The target is a cupin type-2 domain-containing protein from Pseudomonadota: MAKQATHYIWSDLPSEHLRGSITRRFVTSETVMVGEVKFRKGDTVPRHSHPNEQFTHVISGALKFAFGDEGEQEIVVGAGGIVVIPSGLPHSVEALEDTLEYDIFNPPRQDWIDPASGFLRG

The starting design is a 68-residue minibinder: MSEREEMLEDLKELYEDFKENGEENFEELFLRLAEKYYKSKLFPNVFNFLYMKDPTPEEFKEFYEKIS

Backbone model:
């Protein structure tokens, strides 16, 4: 079959409820994933890292990021802002307001697609 | 001992506490584990499933069995 474009509507996609009040849904291609993530004020994501490069574009609200092993770089990303997170850079997040944001990942987050995937290769 | 094997042992301890005590200690114990492993290429799966997706004890057990 020839390659085809695929059209999605965010509101039709399944939404996951995560820890706190965070919700998430995503669309993925072979090389890129876009995630729609919603936070309530006060929600947090603890320091973590992943090999995926990440762009986080805040549509409404504000997220406070702390980057690095010691949280030494802090950036508040408000509506209209975008932050680029290099591969492997540790980061944590706190929602300063109810927030709607889109994450872009290259490569796609396999841990979102199949939580066990990394371990199955043994 | 490999990083995978060490992480699985630490996850087993977390699971046993979660099974016995529910969510009472889970966040504290998970965050200690996260401090140890946050740079590991295996940890995104663990972080996503166990912390962000907030599974039931049954779901945690199934995840552990799948990855062990």
């Amino acid at each position: 079959m020839a390659k085809q474009a695929t059209h999605y509507i965010w509101s039709d996609l399944p939404s996951e409820h995560l820890r706190g009040s965070i919700t998430r849904r995503f669309v993925t291609s072979e090389t890129v994933m876009v995630g729609e993530v919603k936070f309530r004020k006060g929600d947090t994501v603890p320091r973590h890292s992943h090999p995926n490069e990440q762009f986080t574009h805040v549509i409404s609200g504000a997220l406070k990021f702390a980057f690095g092993d010691e949280g030494e770089q802090e950036i508040v990303v408000g509506a209209g802002g975008i932050v680029v997170i290099p591969s492997g850079l540790p980061h944590s997040v706190e929602a300063l307001e109810d927030t709607l944001e889109y994450d872009i990942f290259n490569p796609p987050r396999q841990d979102w697609i199949d939580p066990a995937s990394g371990f199955l290769r043994g | 001992m490999s990083e995978r094997e060490e992480m699985l042992e630490d996850l087993k301890e977390l699971y046993e506490d979660f099974k016995e005590n529910g969510e009472e200690n889970f966040e504290e114990l998970f965050l200690r584990l996260a401090e140890k492993y946050y740079k590991s290429k295996l940890f995104p799966n663990v972080f996503n499933f166990l912390y962000m997706k907030d599974p039931t004890p049954e779901e945690f057990k199934e995840f552990y069995e799948k990855i062990s």

The binder's third helix supplies much of the interface. It meets target strand residues E16, L18, R19, R24 and V45, the target loop from P46 to H50, and the target segment from D111 to F119. The binder's second helix and the loop after it reach target P46, R47, S49, D69 and P90, while its first and fourth helices help cover target P115, A116 and F119.

All structures and changes in binding described here are computed, not measured. Each variant is compared with the reference, the best design so far.

## Variant 1: D54Q

Binder D54, in the loop after helix 3, forms a salt bridge with target R19. As a result of D54Q, predicted affinity is gained, and this variant becomes the reference. Glutamine gives up the salt bridge and rests against the same arginine. Its extra methylene may let it lie along that long side chain more comfortably than aspartate can.

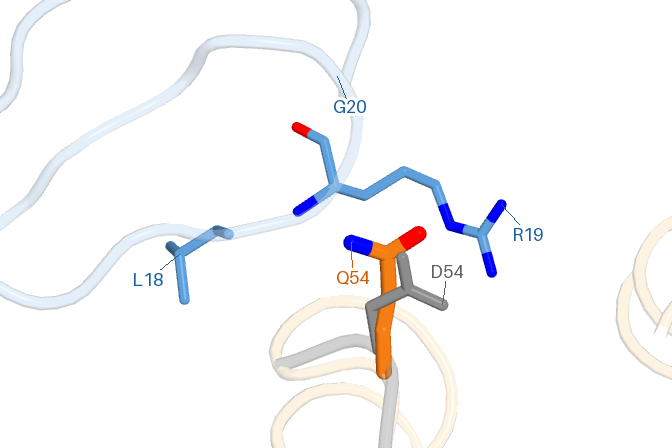
D54Q beside target L18, R19 and G20, with the old side chain gray, the new one orange and target residues blue. Dashes in these pictures mark polar contacts in a single prediction; a bond that most other predictions lack is treated as absent in the text.

## Variant 2: F49L

Binder F49, in helix 3, lies against target P115. With F49L, modelled binding deteriorates relative to the reference. Leucine still reaches the proline, but binder F63 loses contact with it, and binder N45 loses its hydrogen bond to target S117. Aromatic rings stack well on proline, so a branched side chain probably supports this patch less well.

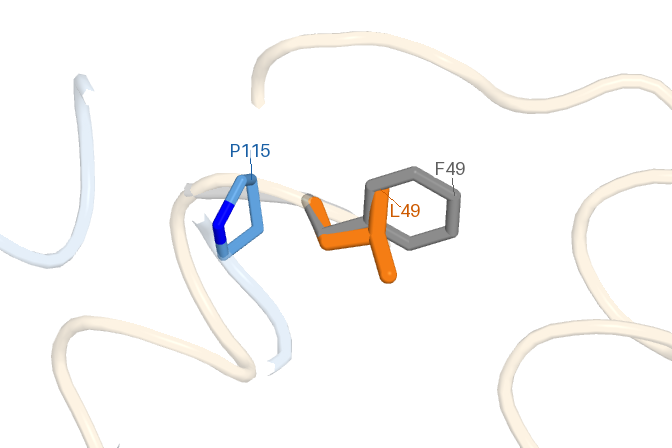
F49L beside target P115.

## Variant 3: K66I

Binder K66, in helix 4, leans on target A116. The K66I variant is expected to keep the affinity of the reference, and is not carried forward. Isoleucine only grazes target A116 and L120, which suggests that close contact here contributes little.

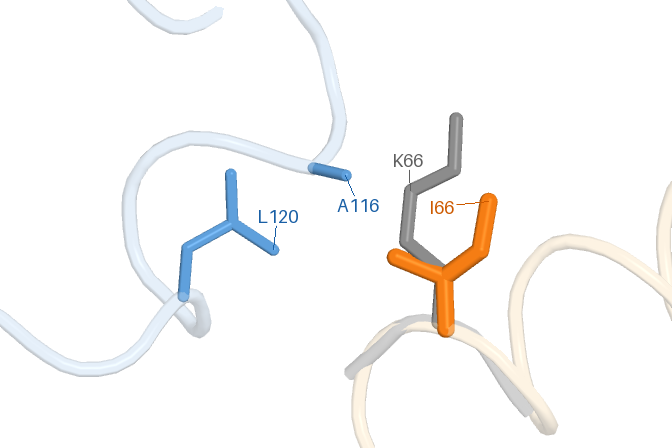
K66I with target A116 and L120.

## Variant 4: K53P

Binder K53 ends helix 3, forming a salt bridge with target E16 while sitting near the like charge of target R24. K53P brings a large loss of predicted affinity. Proline makes only glancing contact with target E16, H17 and L18, and the salt bridge disappears. The likelier cause lies in the backbone: proline lacks an amide hydrogen and may distort the helix next to binder M52, which bonds to the target's main chain.

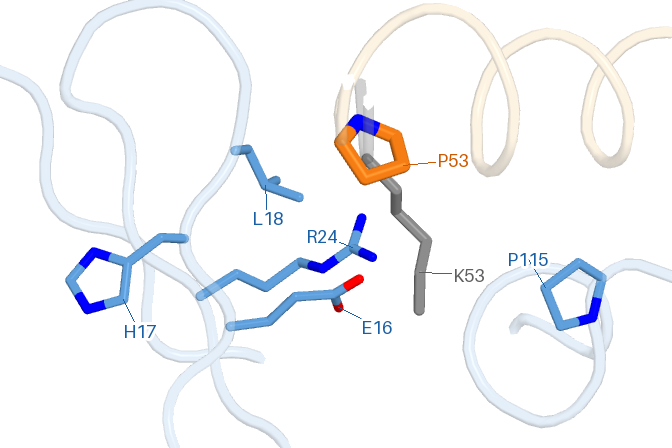
K53P with target E16, H17, L18, R24 and P115.

## Variant 5: M52I

Binder M52, in helix 3, touches target L18 and V45 and shares a main-chain hydrogen bond with target R19. Relative to the reference, computed binding weakens with M52I. Isoleucine keeps that bond and the contact with target L18, but misses target V45. Spanning this hydrophobic patch seems to need methionine's longer, unbranched side chain.

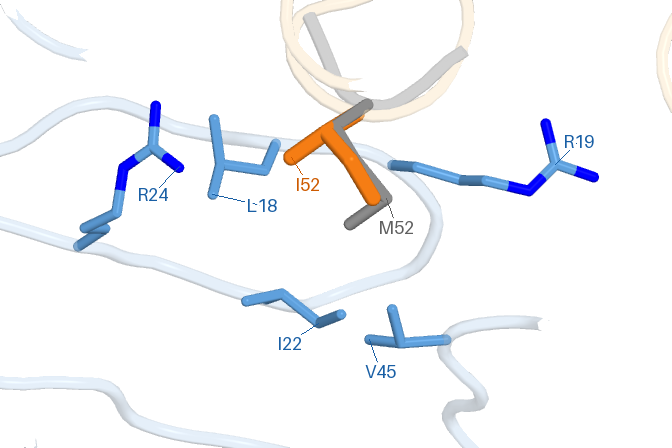
M52I among target L18, R19, I22, R24 and V45.

## Variant 6: F49Y

F49Y adds a hydroxyl to the binder ring that faces target P115. The variant is predicted to match the reference, which retains phenylalanine. Tyrosine preserves the proline contact, although binder M7 loses touch with target F119. Set beside the leucine result, this points to the flat ring as the useful feature.

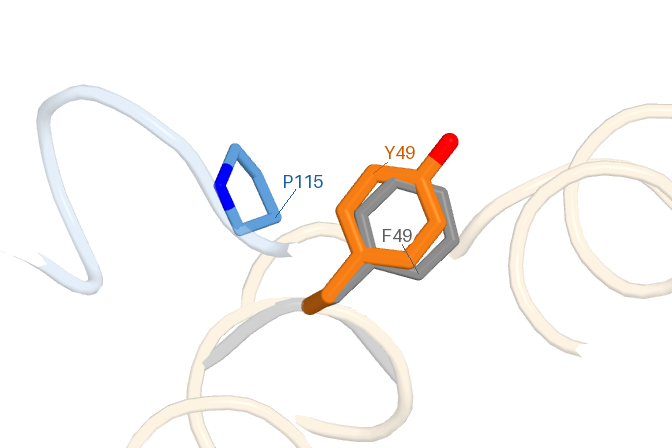
F49Y beside target P115.

## Variant 7: Q54E

Binder Q54 rests against target R19, and Q54E returns a negative charge to this loop position. Predicted affinity is neither gained nor lost, so glutamine stays. Glutamate keeps the packing and adds a salt bridge to the arginine. Since both longer side chains fare better than aspartate, reach probably matters more than charge here. An exposed salt bridge often barely repays the cost of shedding water.

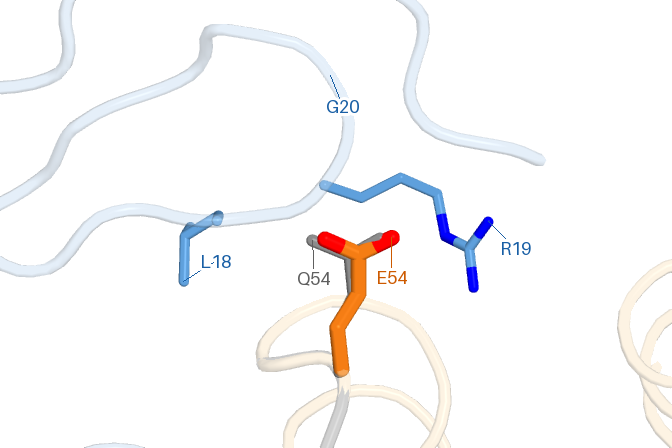
Q54E with target L18, R19 and G20.

## Variant 8: E27F

Binder E27, in helix 2, just brushes target R19. With E27F, modelled binding falls below that of the reference. Phenylalanine finds no lasting partner on the target, and a new salt bridge between binder K66 and target D114 does not compensate. The substitution may remove a useful attraction to the arginine while leaving a hydrophobic ring with nothing to cover.

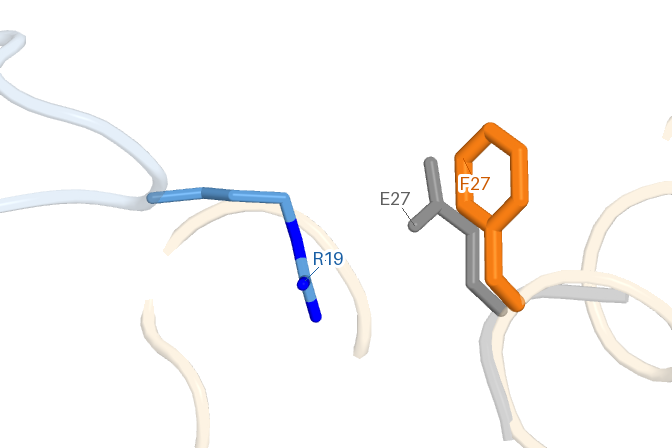
E27F and target R19.

## Variant 9: F26M

Binder F26, also in helix 2, has only marginal contact with target R19. The F26M variant is expected to lose affinity. Methionine makes no consistent target contact, while new contacts appear elsewhere, including binder L42 with target G118. These changes do not explain the loss, though the ring may help support the binder's own fold.

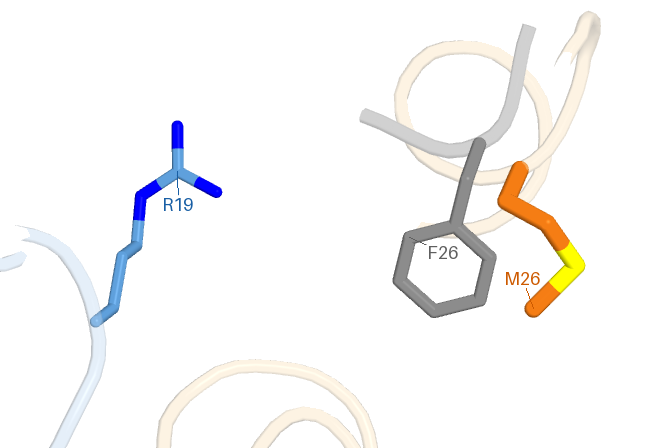
F26M and target R19.

## Variant 10: K53E

K53E reverses the charge of the binder lysine that pairs with target E16 and lies near target R24. The result is no clear gain or loss of predicted affinity, and lysine is retained. Glutamate swaps the relationships, bridging to target R24 while facing the like charge of target E16. Either charge thus meets both attraction and repulsion, which supports reading the proline result as a backbone problem.

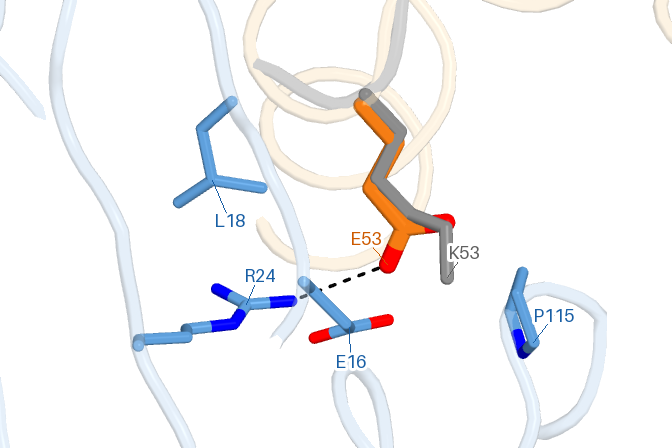
K53E with target E16, L18, R24 and P115.

## Variant 11: P44V

Binder P44, early in helix 3, sits against target H50 and D111. With P44V, computed binding improves, and the new reference carries both D54Q and P44V. Valine keeps the same partners, while binder L8, K41 and L42 gain contacts with target F119, P51 and G118, respectively. Removing proline's backbone constraint may let this end of the helix settle more closely onto the target.

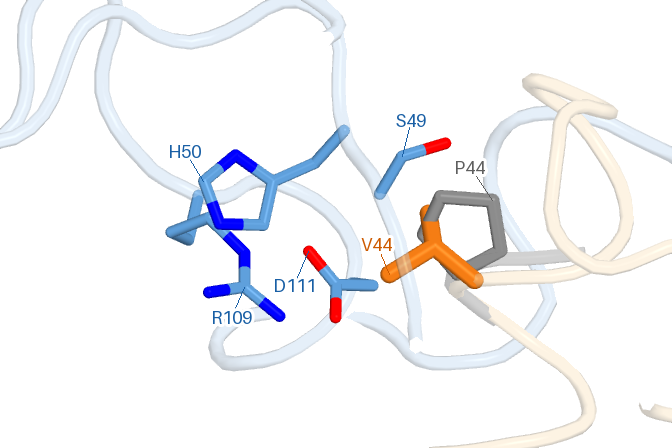
P44V among target S49, H50, R109 and D111.

## Variant 12: N48D

Binder N48, midway along helix 3, hydrogen-bonds to target R24 and to the backbone of target D111, a residue it also rests against. The N48D variant is predicted to gain affinity, and the substitution joins D54Q and P44V in the reference. Aspartate forms a salt bridge with target R24 but loses the backbone bond and sits near the negative charge of target D111. The charged pairing apparently outweighs both costs.

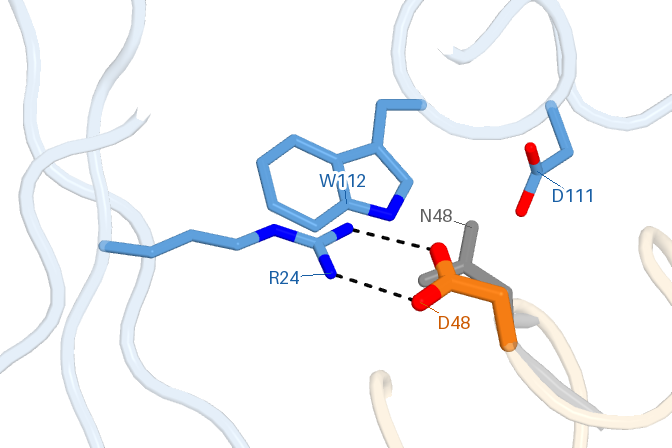
N48D with target R24, D111 and W112.

## Variant 13: M7F

Binder M7, in helix 1, is part of the hydrophobic cluster around target F119. As a result of M7F, much predicted affinity is lost. The new ring still touches target F119, but binder N45 loses its hydrogen bonds to target S117 and the backbone of target P115. A bulky, rigid side chain may displace this target segment enough to disrupt the neighboring polar contacts.

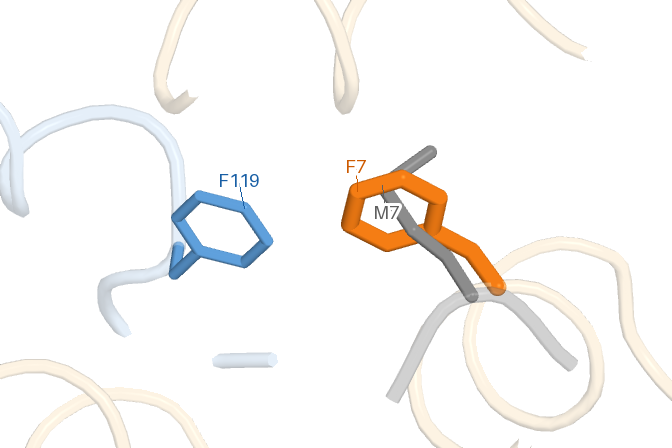
M7F beside target F119.

## Variant 14: M7V

M7V shortens the same binder side chain that meets target F119. Relative to the reference, modelled binding deteriorates, though less than with phenylalanine. Valine maintains the contact, and binder R4 and L8 also engage target F119, so the contacts offer no clear cause. Methionine's length and flexibility may fit best, and valine is also less favorable in a helix.

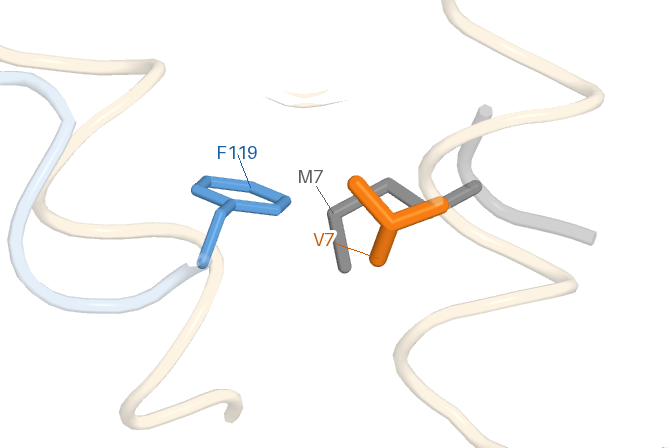
M7V beside target F119.

## Variant 15: M52I

M52I is now made in a reference containing V44 and D48, where binder M52 still spans target L18 and V45. The variant is again expected to lose affinity. Isoleucine retains the target L18 contact and the main-chain bond to target R19, but falls short of target V45. Seeing the same change in two backgrounds strengthens the inference that reach matters here.

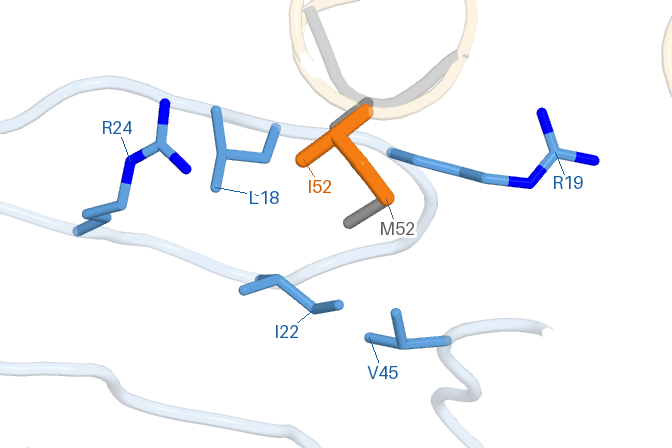
M52I with target L18, R19, I22, R24 and V45.

## Variant 16: E23D

Binder E23, in helix 2, has no persistent contact with the target. E23D leaves predicted affinity about where it was and is not adopted. Aspartate likewise stays clear of the target, and keeping the same charge away from the interface presumably disturbs little.

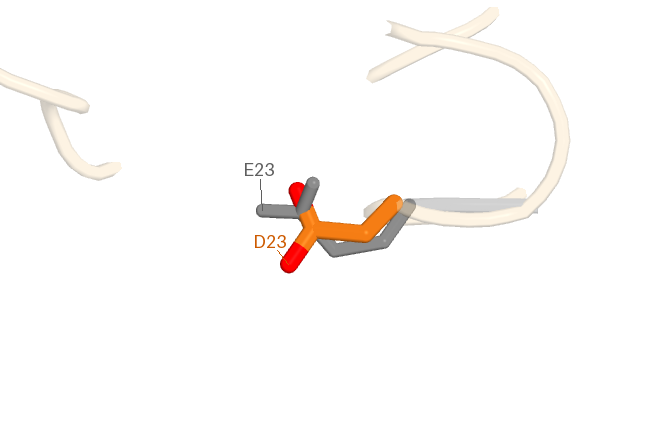
E23D, with no target residue near enough to be drawn.

## Variant 17: F47W

Binder F47, in helix 3, nestles against target V45, P46 and H48. With F47W, computed binding deteriorates sharply. Tryptophan touches the same residues, but the hydrogen bond from binder N45 to target S117 is lost. The larger ring may fit only by shifting the helix, so an unchanged set of neighbors need not mean an equally good fit.

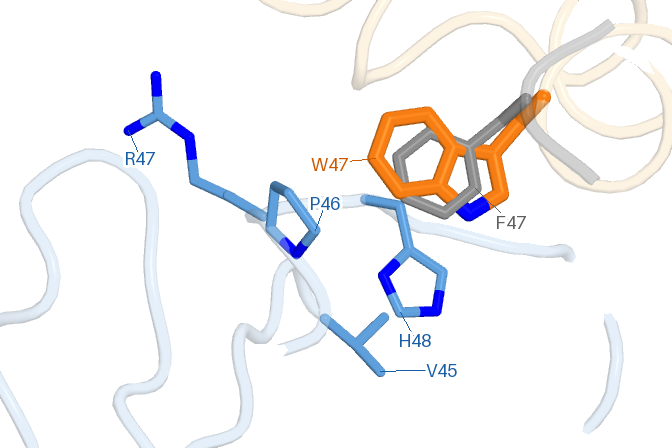
F47W with target V45, P46, R47 and H48.

## Variant 18: F49H

F49H puts a smaller, more polar ring where binder F49 meets target P115. The variant is expected to keep the affinity of the reference, which stays as it is. Histidine holds the proline contact and adds a hydrogen bond to the backbone of target D111, while binder K66 leaves target A116. All three rings tried here fare alike, consistent with a preference for a flat face against the proline.

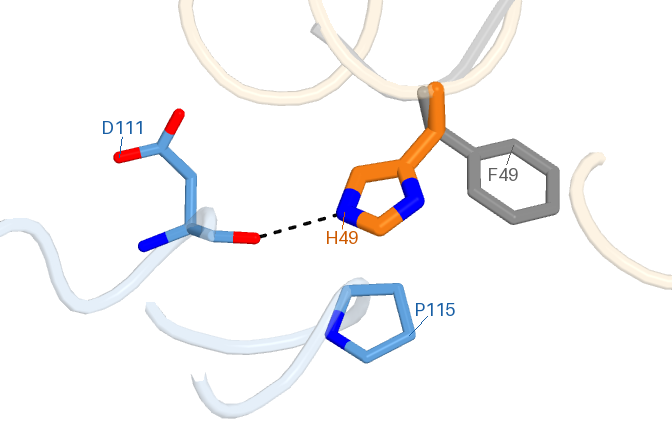
F49H with target D111 and P115.

## Variant 19: F47Q

F47Q replaces the binder ring lying against target V45, P46 and H48 with a flexible amide. The result is a large loss of predicted affinity. Glutamine touches target P46 and hydrogen-bonds to its backbone, but no longer covers target V45 or H48. Binder V44 and N45 also lose packing against target D111 and P115, respectively. Together with the tryptophan result, this suggests a site that needs hydrophobic surface of about phenylalanine's size.

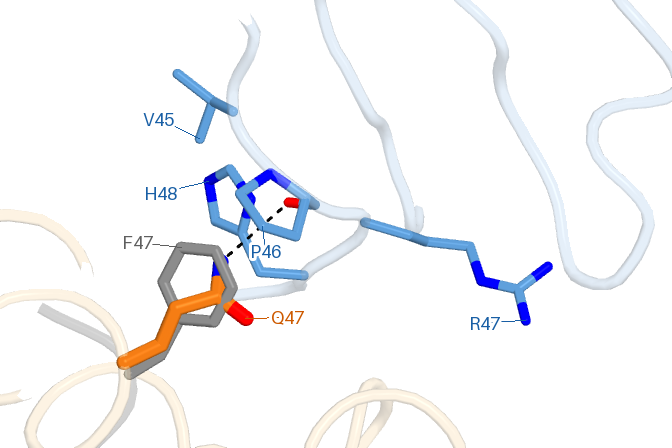
F47Q with target V45, P46, R47 and H48.

## The resulting design

The best design overall combines P44V, N48D and D54Q: MSEREEMLEDLKELYEDFKENGEENFEELFLRLAEKYYKSKLFVNVFDFLYMKQPTPEEFKEFYEKIS

Its predicted binding is far better than that of the starting design, and its interface is modelled with confidence.

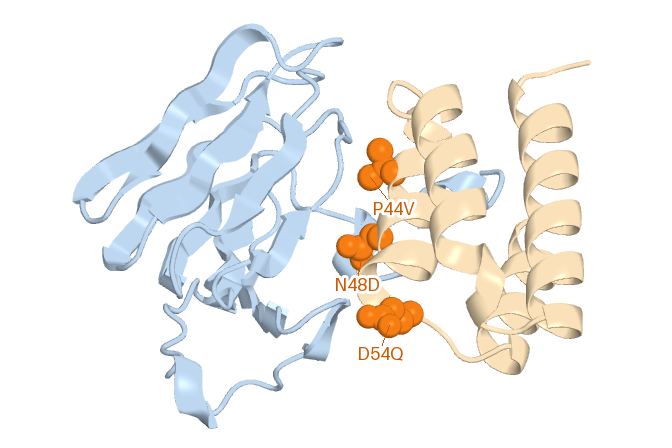
The whole complex, with the target pale blue, the binder pale orange and the side chains changed by P44V, N48D and D54Q as orange spheres.

## What this target wants from a binder

The predictions favor an interface carried by binder helix 3, with valine over proline at position 44 and aspartate at 48 to pair with target R24. They favor phenylalanine at 47 against target V45, P46 and H48, an aromatic ring at 49 against target P115, and methionine at 52 to span target L18 and V45. Outside that helix, they prefer methionine at binder position 7 beside target F119, glutamine or glutamate at 54 along target R19, and keeping binder F26 and E27.

Binder E35, Y38, K39 and N45 supply further salt bridges and hydrogen bonds in the model, but no variant tests them directly. Binder position 53 accepts either charge, and the substitutions tried at 23 and 66 make little predicted difference.

On the binder, the predictions argue most strongly against proline at 53, phenylalanine at 7, and a larger ring or a polar amide at 47. They also disfavor the branched aliphatic replacements tried at 7, 49 and 52. Across this site, they reward side chains of suitable length and shape more consistently than added hydrogen bonds or salt bridges.